Editing an antibody against CutA

The target is the divalent-cation tolerance protein CutA from an unclassified Ignavibacteriota bacterium: MIKTENFIILICNTPNIDNAKQIAHKLVKEKLAACVNLFSGVTSIYEWEGAIEEETEITMIIKTLREYREQTEEMILEIHPFDTPEIIQIDVPASNGKYYDWLVGALKN

The starting binder is an antibody Fv with these heavy-chain and light-chain sequences: VH: QVQLQESGPGLVAPSQSLSITCTVSGFSLSSNTVNWVRQPPGKGLEWLGMIRRFGSIYYNSALKSRLSISKDNSKSQVFLKMNSLHTDDTARYYCARGAYLAMDYWGQGTTLTVSS VL: DIVLTQSPASLSASVGETVTITCRASGNLFNFLAWYQQKQGKSPQLLVYSANILQDGVPSRFSGSGSGTQYSLKINSLQPEDFGSYYCQHADESSVTFGGGTKLEIK

A model of the two together, with the target as the first chain:
């Protein structure tokens, strides 16, 4: 494991797999994300107007570098079906070196 | 209601510069992309450039050396400047709001004629 | 940059007919393809985005289809108001490209 200071994950949900695939393909094609994992079967549970709601969503795990965060967020917002989707950042403090080297090489120069 | 309106000089001499203003209402420039598109008489649509919600600016590569796009979010205005005009720059110039990597609302356009 | 080739360049059809316009791309679009209608003397109007999603207010006789490098716009049961020009469009992060257009005329 090596320390990483600029490796981040963005988490964003979409209402269906077609939305998620469009965003994921665009991010990888534009080299804004090295990889996007799509998790189906996600149930979001939350309170809304006095009731507990359950919704089926797709979770995107977007692997990128901090220097591309703003461009990646901007592209997600251009495509996402909601006006104000939630996009959450998680910092990645370490990874194996060969994986990190691949990730850096997959992104914009 | 989403609206875009272009305002420009109408007639300009060759080698001069064009300045067109797009005034928008019903949406925020801090949350939306605006595109510039032109259409010469009897011809197709040609994308000129865009300014994205966070301020990133992109240009048609064939015209990049002559184009400048900027905006003022507080005034709801987007600006297009084109230098070194030729007669073949005669066209209708549109601004359009970006959505889903498409353009969902268009202005009525303003005609530019480049003639001596 | 992606190149979009529309066909046909012009088309004559009668009211009530069904027509199909095609847009071929030089590379995979991943369904980031839009269709526009432009009536004579008017601004373009969005018909379809994401290859197959109808813009609000567009009649259901319009439909988009395709994937990869090949896309189509279909107009069922043509109406008098459908005559005009049609354009396909694709966008990447840094560029936008239009097809050359298809003029649909009354026969």
């Amino acid at each position: 494991m090596i320390k990483t200071e600029n490796f981040i994950i963005l988490i964003c949900n979409t209402p269906n797999i077609d939305n998620a695939k469009q965003i994921a393909h665009k991010l990888v094609k534009e080299k804004l994300a090295a990889c996007v994992n799509l998790f189906s079967g996600v149930t979001s549970i939350y309170e809304w107007e006095g009731a507990i709601e359950e919704e089926t969503e797709i979770t995107m795990i977007i692997k990128t570098l901090r220097e591309y965060r703003e461009q990646t967020e901007e592209m997600i917002l251009e495509i996402h079906p909601f006006d104000t989707p939630e996009i959450i950042q998680i910092d990645v403090p370490a990874s194996n070196g060969k994986y990190y080297d691949w990730l850096v090489g997959a992104l914009k120069n | 209601q989403v609206q875009l309106q272009e305002s420009g000089p109408g007639l300009v001499a060759p080698s001069q510069s064009l300045s067109i203003t797009c005034t928008v209402s019903g949406f925020s420039l801090s949350s939306n992309t605006v595109n510039w598109v032109r259409q010469p008489p009897g011809k197709g649509l040609e994308w000129l450039g865009m300014i994205r919600r966070f301020g990133s600016i992109y240009y048609n590569s064939a015209l990049k050396s002559r184009l400048s796009i900027s905006k003022d979010n507080s005034k709801s205005q987007v600006f297009l400047k084109m230098n070194s005009l030729h007669t073949d720059d005669t066209a209708r110039y549109y601004c359009a709001r970006g959505a889903y990597l498409a353009m969902d609302y268009w202005g009525q356009g303003t005609t530019l004629t480049v003639s001596s | 940059d992606i190149v979009l080739t529309q066909s046909p360049a012009s088309l004559s059809a009668s009211v009530g007919e069904t027509v199909t316009i095609t847009c071929r791309a030089s590379g995979n679009l991943f369904n980031f393809l839009a269709w526009y209608q432009q009536k004579q003397g008017k601004s373009p109007q969005l018909l379809v985005y994401s290859a197959n999603i109808l813009q609000d207010g567009v009649p259901s006789r319009f439909s988009g289809s395709g994937s990869g490098t090949q896309y189509s716009l279909k107009i069922n049961s043509l109406q008098p108001e459908d005559f005009g020009s049609y354009y396909c469009q694709h966008a990447d992060e840094s560029s936008v490209t239009f097809g050359g257009g298809t003029k649909l005329e009354i026969k």

The site is mostly helical. One stretch of the target offers Q22, H25, K26, K29 and E30, mainly to the light chain. Another offers the acidic E70, E73, E74 and E78 and the hydrophobic M75, L77 and I79, mainly to the heavy chain. Antibody residues are numbered sequentially along each chain and labelled heavy-chain or light-chain, while unlabelled residues belong to the target. Each step edits the best design so far, called the parent, and is compared with it. All structures and binding outcomes here are computational estimates, and none has been measured.

The first step makes heavy-chain F54H and G55S in CDR-H2. Heavy-chain F54 lies against E70, E73, E74 and L77 and hydrogen-bonds to E74 through its backbone, while heavy-chain G55 only grazes E74. The predicted binding verdict is strongly unfavorable, and the starting design remains the parent. The variant has no reliable bound structure to inspect. A smaller, more polar ring may cover this surface poorly, or the loop may need glycine's flexibility.

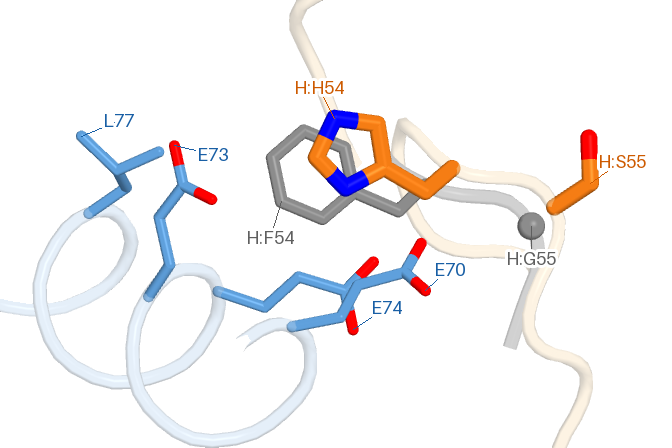
Heavy-chain F54H and G55S near E70, E73, E74 and L77, with old side chains in gray, new ones in orange and target residues in blue. The close-ups each come from a single predicted structure, whose polar contacts are dashed; the discussion ignores those that don't recur across predictions.

The next step pairs heavy-chain R53M with light-chain E93Y. The arginine touches L77, hydrogen-bonds to its backbone and forms a salt bridge with E78. The glutamate bridges to K108 and touches M75, but also sits against the like-charged E30, to which its backbone hydrogen-bonds. This form of the binder is predicted to grip the target more tightly, and it becomes the parent. The methionine rests on E74 and L77. The tyrosine keeps the backbone bond, lies against E30, Q71 and M75, and hydrogen-bonds to E74. Relieving repulsion and adding close packing may outweigh the two lost salt bridges, though neither edit can be credited alone.

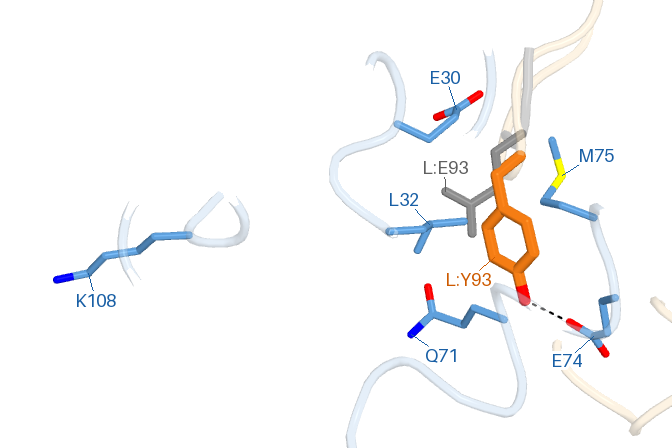
Light-chain E93Y with E30, L32, Q71, E74, M75 and K108.

Heavy-chain Y100D and L101I follow, both in CDR-H3. The tyrosine touches I79 and shares a backbone-to-backbone hydrogen bond with E78. The leucine contacts K26, M75, E78 and I79, with its own backbone bond to E78. In the prediction, the variant looks like neither a better nor a worse binder, so the parent stays. The aspartate takes over contacts with K26, M75 and I79 and bonds to K26 through its backbone, while the isoleucine meets Q22 and I79. The loop seems to redistribute its contacts without net benefit.

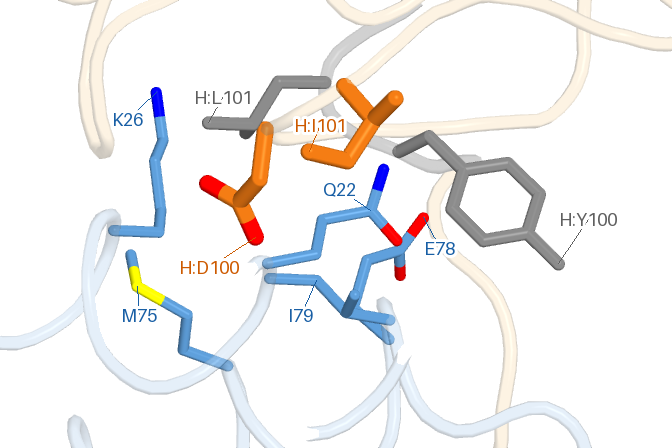
Heavy-chain Y100D and L101I with Q22, K26, M75, E78 and I79, the old binder laid onto the new pose.

Another step combines heavy-chain L101I with light-chain I53N. The leucine spans K26, M75, E78 and I79, whereas the light-chain isoleucine has no consistent target contact. The variant is predicted to be affinity-lowering and is set aside. Heavy-chain I101 reaches only I79, and heavy-chain Y100 picks up M75 and E78 but loses its backbone bond. Light-chain N53 stays clear of the target. The likelier cause is that isoleucine, branching close to the backbone, fits the loop less well, but an indirect light-chain effect remains possible.

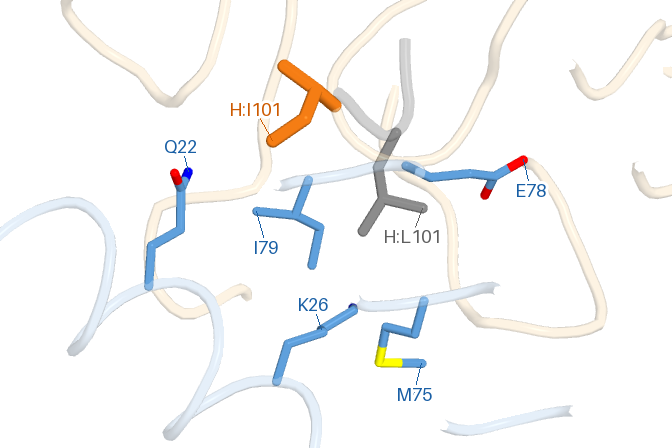
Heavy-chain L101I with Q22, K26, M75, E78 and I79.

Now heavy-chain Y100D comes with heavy-chain A102G. The tyrosine has its I79 contact and backbone bond to E78, and the alanine just brushes E78. The result is a predicted affinity gain, and this variant becomes the parent. The aspartate forms a salt bridge with K26 and lies against M75 and E78, despite sharing the charge of E78. The glycine makes no lasting contact, heavy-chain L101 keeps only I79, and light-chain H90 gains a hydrogen bond to K29. The aspartate formed no such bridge when paired with heavy-chain L101I, so glycine may help the loop position it.

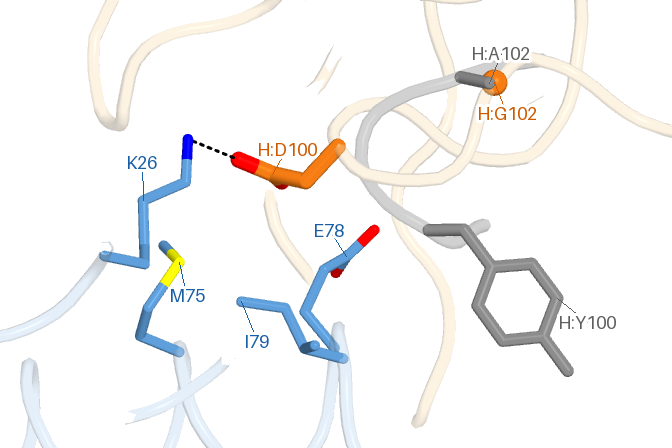
Heavy-chain Y100D and A102G with K26, M75, E78 and I79, the old binder laid onto the new pose.

Heavy-chain L101T and light-chain Y93F come next. The leucine touches I79, and the tyrosine lies across E30, Q71, E74 and M75, hydrogen-bonding to E74. Looking at this pair, the computed binding verdict is unfavorable, and the parent is kept. Threonine still meets I79. Phenylalanine retains most of the ring's contacts and adds the target's L32, but loses E74. The missing hydroxyl may matter, as may placing a smaller, more polar residue against I79.

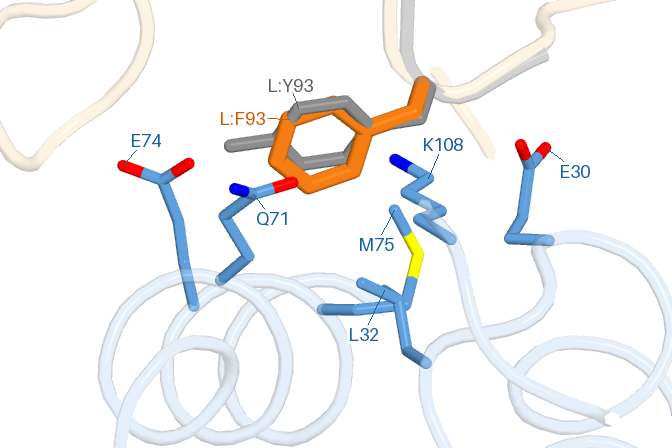
Light-chain Y93F with E30, L32, Q71, E74, M75 and K108.

The following step makes light-chain F32L and H90T. The phenylalanine contacts Q22, K26 and I79, and the histidine hydrogen-bonds to K29. This form is expected to grip the target less tightly and is not kept. Leucine holds Q22 and K26 but misses I79, and threonine has no stable contact. Heavy-chain D100 also shifts its packing from K26 and E78 to I79. Both replacements may simply be too small to span the gap.

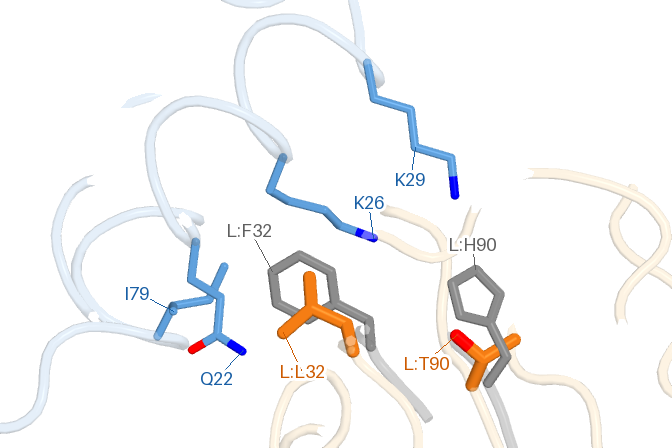
Light-chain F32L and H90T with Q22, K26, K29 and I79.

Heavy-chain F54N is then paired with heavy-chain D100F. The phenylalanine covers E70, E73, E74 and L77, and the aspartate bridges to K26 beside M75 and E78. The modelled variant looks like a worse binder than the parent, which stays. Asparagine touches E70 and hydrogen-bonds to E74, leaving the rest uncovered. The new phenylalanine contacts K26, M75, E78 and I79 and bonds to E78 through its backbone, while light-chain D92 takes up a bridge to K26. These gains apparently do not repay the loss of the CDR-H2 ring, the CDR-H3 charge, or both.

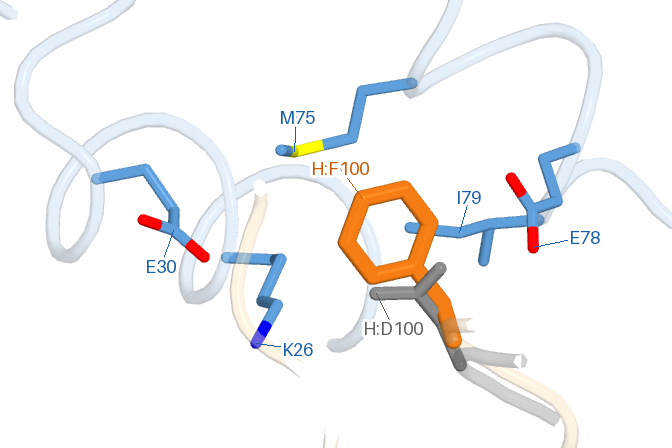
Heavy-chain D100F with K26, E30, M75, E78 and I79.

The next edits are heavy-chain G55S and light-chain S50R. The glycine skims E74, and the serine hydrogen-bonds to Q22. The prediction marks this variant as affinity-lowering, so it is dropped. Arginine keeps the Q22 bond, lies against that residue and adds a bond to the backbone of I79, while heavy-chain S55 remains marginal. The contacts at the edited positions do not explain the result. Losing glycine may disturb CDR-H2, where heavy-chain M53 lets go of E78 and heavy-chain F54 of L77.

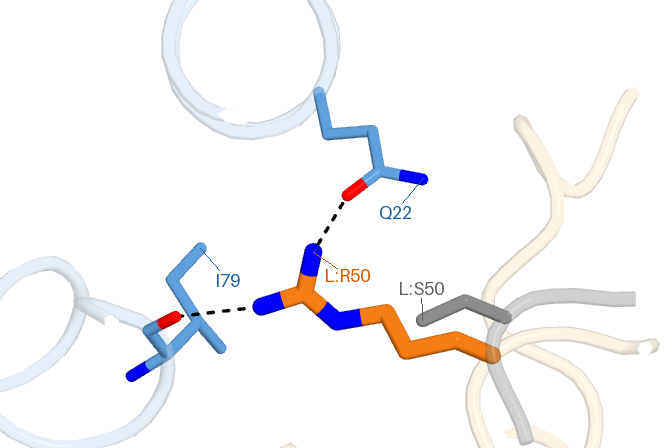
Light-chain S50R with Q22 and I79.

Heavy-chain R52H and light-chain Y93D are tried together. The arginine touches E74 and bridges to E78, and the tyrosine sits among E30, Q71, E74 and M75. A large affinity loss is predicted, and the parent stands. No dependable pose emerges, so any explanation rests on chemistry alone. Histidine is shorter than arginine and mostly uncharged, and aspartate brings negative charge back beside E30. Both seem ill suited to acidic surroundings.

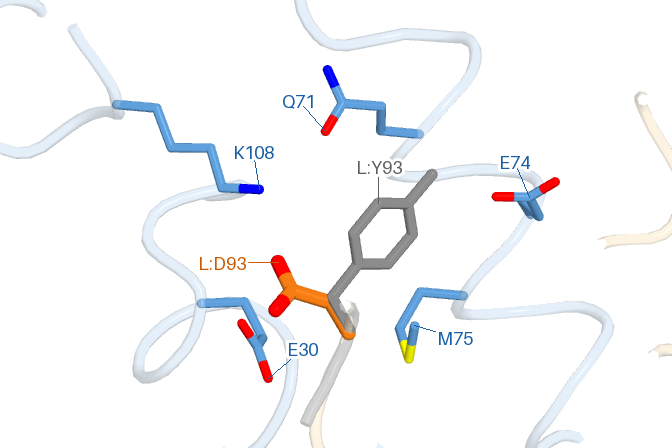
Light-chain Y93D with E30, Q71, E74, M75 and K108, the variant laid onto the parent's pose.

Heavy-chain L101P arrives with light-chain D92Y. The leucine touches I79, and the aspartate bridges to K29 while lying close to E30. Here the predicted verdict is strongly unfavorable, leaving the parent in place. Proline makes only a glancing contact with Q22, and tyrosine rests on E30 with no salt bridge. Light-chain F32 moves from Q22 and I79 to H25 and K29. Proline may distort CDR-H3, and the K29 bridge may be worth more than relief from the nearby like charge.

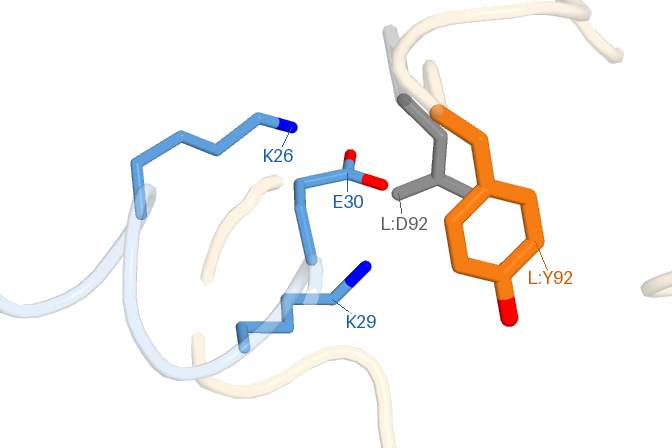
Light-chain D92Y with K26, K29 and E30.

Another step makes heavy-chain G55I and light-chain S50E, replacing the glycine at the edge of E74 and the serine bonded to Q22. This form is predicted to grip far less tightly and is discarded. Its placement on the target is too uncertain to read contacts from. A branched side chain could strain the CDR-H2 turn, or glutamate could fit poorly where the small serine sat.

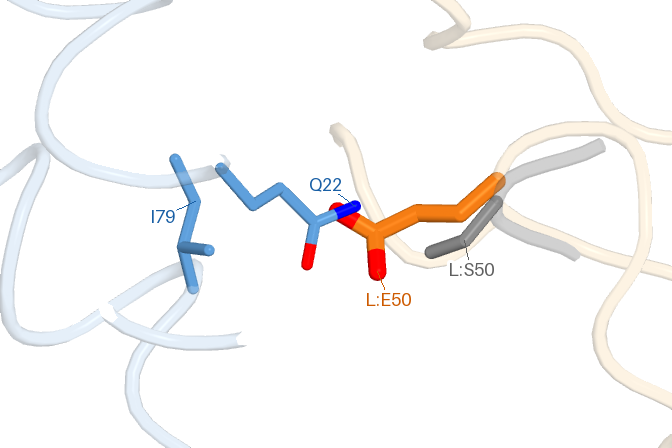
Light-chain S50E with Q22 and I79, the variant laid onto the parent's pose.

Heavy-chain D100Q and light-chain A91Y follow. The aspartate bridges to K26, and the alanine hydrogen-bonds to the same lysine through its backbone. As modelled, the variant looks like a much worse binder, and the parent is retained. Glutamine hydrogen-bonds to K26 and E78 and touches M75, E78 and I79. Tyrosine keeps the backbone bond, and light-chain D92 gains a bridge to K26. These contacts do not account for so large a drop. The lost heavy-chain charge may contribute, or the tyrosine may crowd neighboring loops.

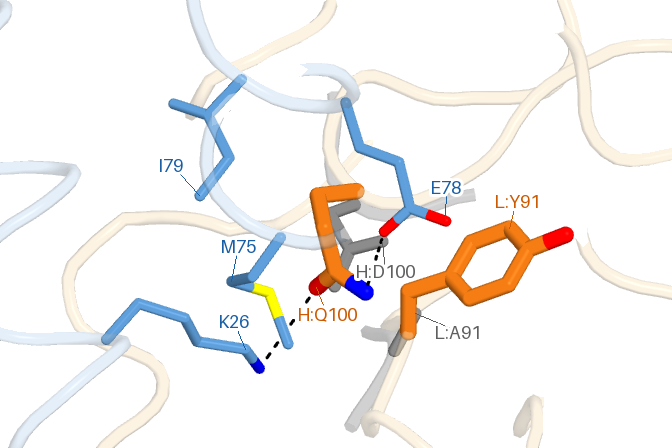
Heavy-chain D100Q and light-chain A91Y with K26, M75, E78 and I79.

Next come heavy-chain F54W and G55R, at the ring covering E70, E73, E74 and L77 and the glycine beside it. The variant is computed to be affinity-lowering and is not carried forward. Tryptophan reproduces the phenylalanine's contacts, and arginine hardly reaches E74, so the contacts offer no explanation. Every variant lacking this glycine has fared worse, which suggests a backbone requirement, although each carried a second edit.

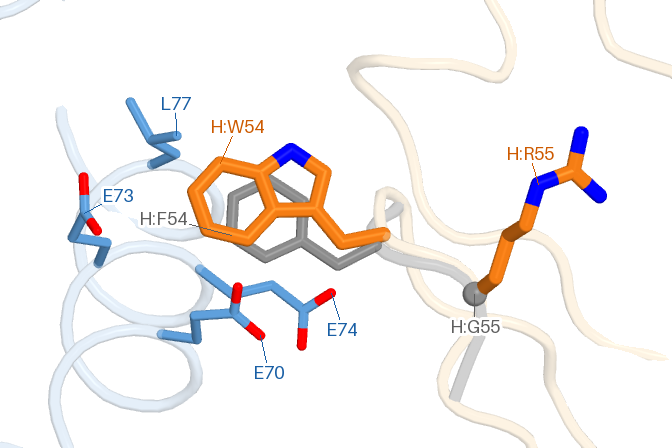
Heavy-chain F54W and G55R with E70, E73, E74 and L77.

Heavy-chain M53L is then combined with light-chain F32L. The methionine lies on E74, L77 and E78, and the phenylalanine on Q22, K26 and I79. The outcome is a large predicted affinity loss, and the parent is unchanged. Heavy-chain L53 keeps the methionine's partners, but light-chain L32 meets only K26 and K29, and light-chain F30 loses H25. Both variants with light-chain F32L lose its I79 contact, pointing to the missing ring, though a poorer fit of heavy-chain L53 cannot be excluded.

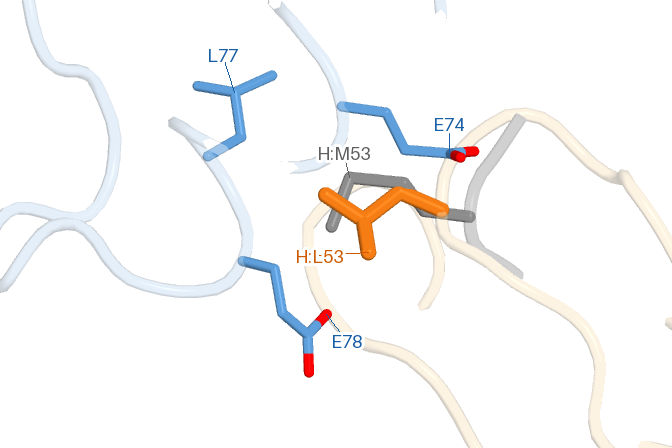
Heavy-chain M53L with E74, L77 and E78.

The best design overall carries heavy-chain R53M, Y100D and A102G with light-chain E93Y. It is predicted to bind far better than the starting design, with a confidently modelled interface. Its sequences are: VH: QVQLQESGPGLVAPSQSLSITCTVSGFSLSSNTVNWVRQPPGKGLEWLGMIRMFGSIYYNSALKSRLSISKDNSKSQVFLKMNSLHTDDTARYYCARGADLGMDYWGQGTTLTVSS VL: DIVLTQSPASLSASVGETVTITCRASGNLFNFLAWYQQKQGKSPQLLVYSANILQDGVPSRFSGSGSGTQYSLKINSLQPEDFGSYYCQHADYSSVTFGGGTKLEIK

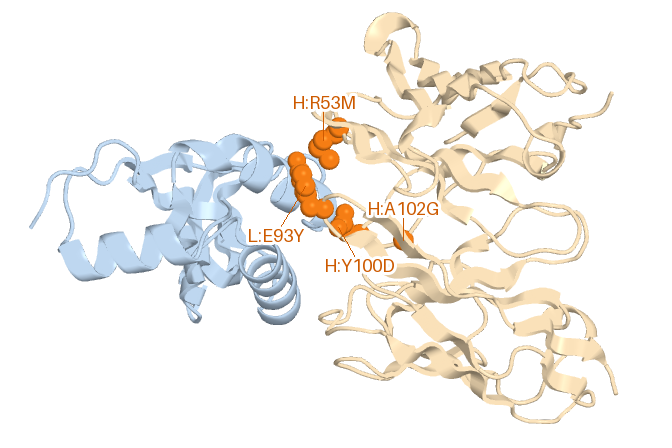
The whole final complex, with the target in pale blue, the binder in pale orange and side chains that differ from the start as orange spheres.

Since the edits came in pairs, the lessons for single positions are inferences. Around the target's acidic helix, the predictions favor heavy-chain R52 bridging to E78, supported by a hydrogen bond from heavy-chain T33, with methionine at heavy-chain 53 and phenylalanine at heavy-chain 54 covering E74 and L77. At light-chain 93 they favor tyrosine, whose ring lies on E30, Q71 and M75 and whose hydroxyl can reach E74. The target's lysines are best met by acids: heavy-chain D100, with glycine at heavy-chain 102, for K26, and light-chain D92, aided by light-chain H90, for K29. Around I79 and Q22, the favored residues are heavy-chain L101, the aromatic light-chain F32 and the small light-chain S50.

The predictions argue against replacing heavy-chain G55, shrinking the interface rings, putting an acid at light-chain 93, adding bulk at light-chain 91, or placing isoleucine, threonine or proline at heavy-chain 101. Extra contacts alone are a poor guide, and the favored designs combine well-placed charges with close packing.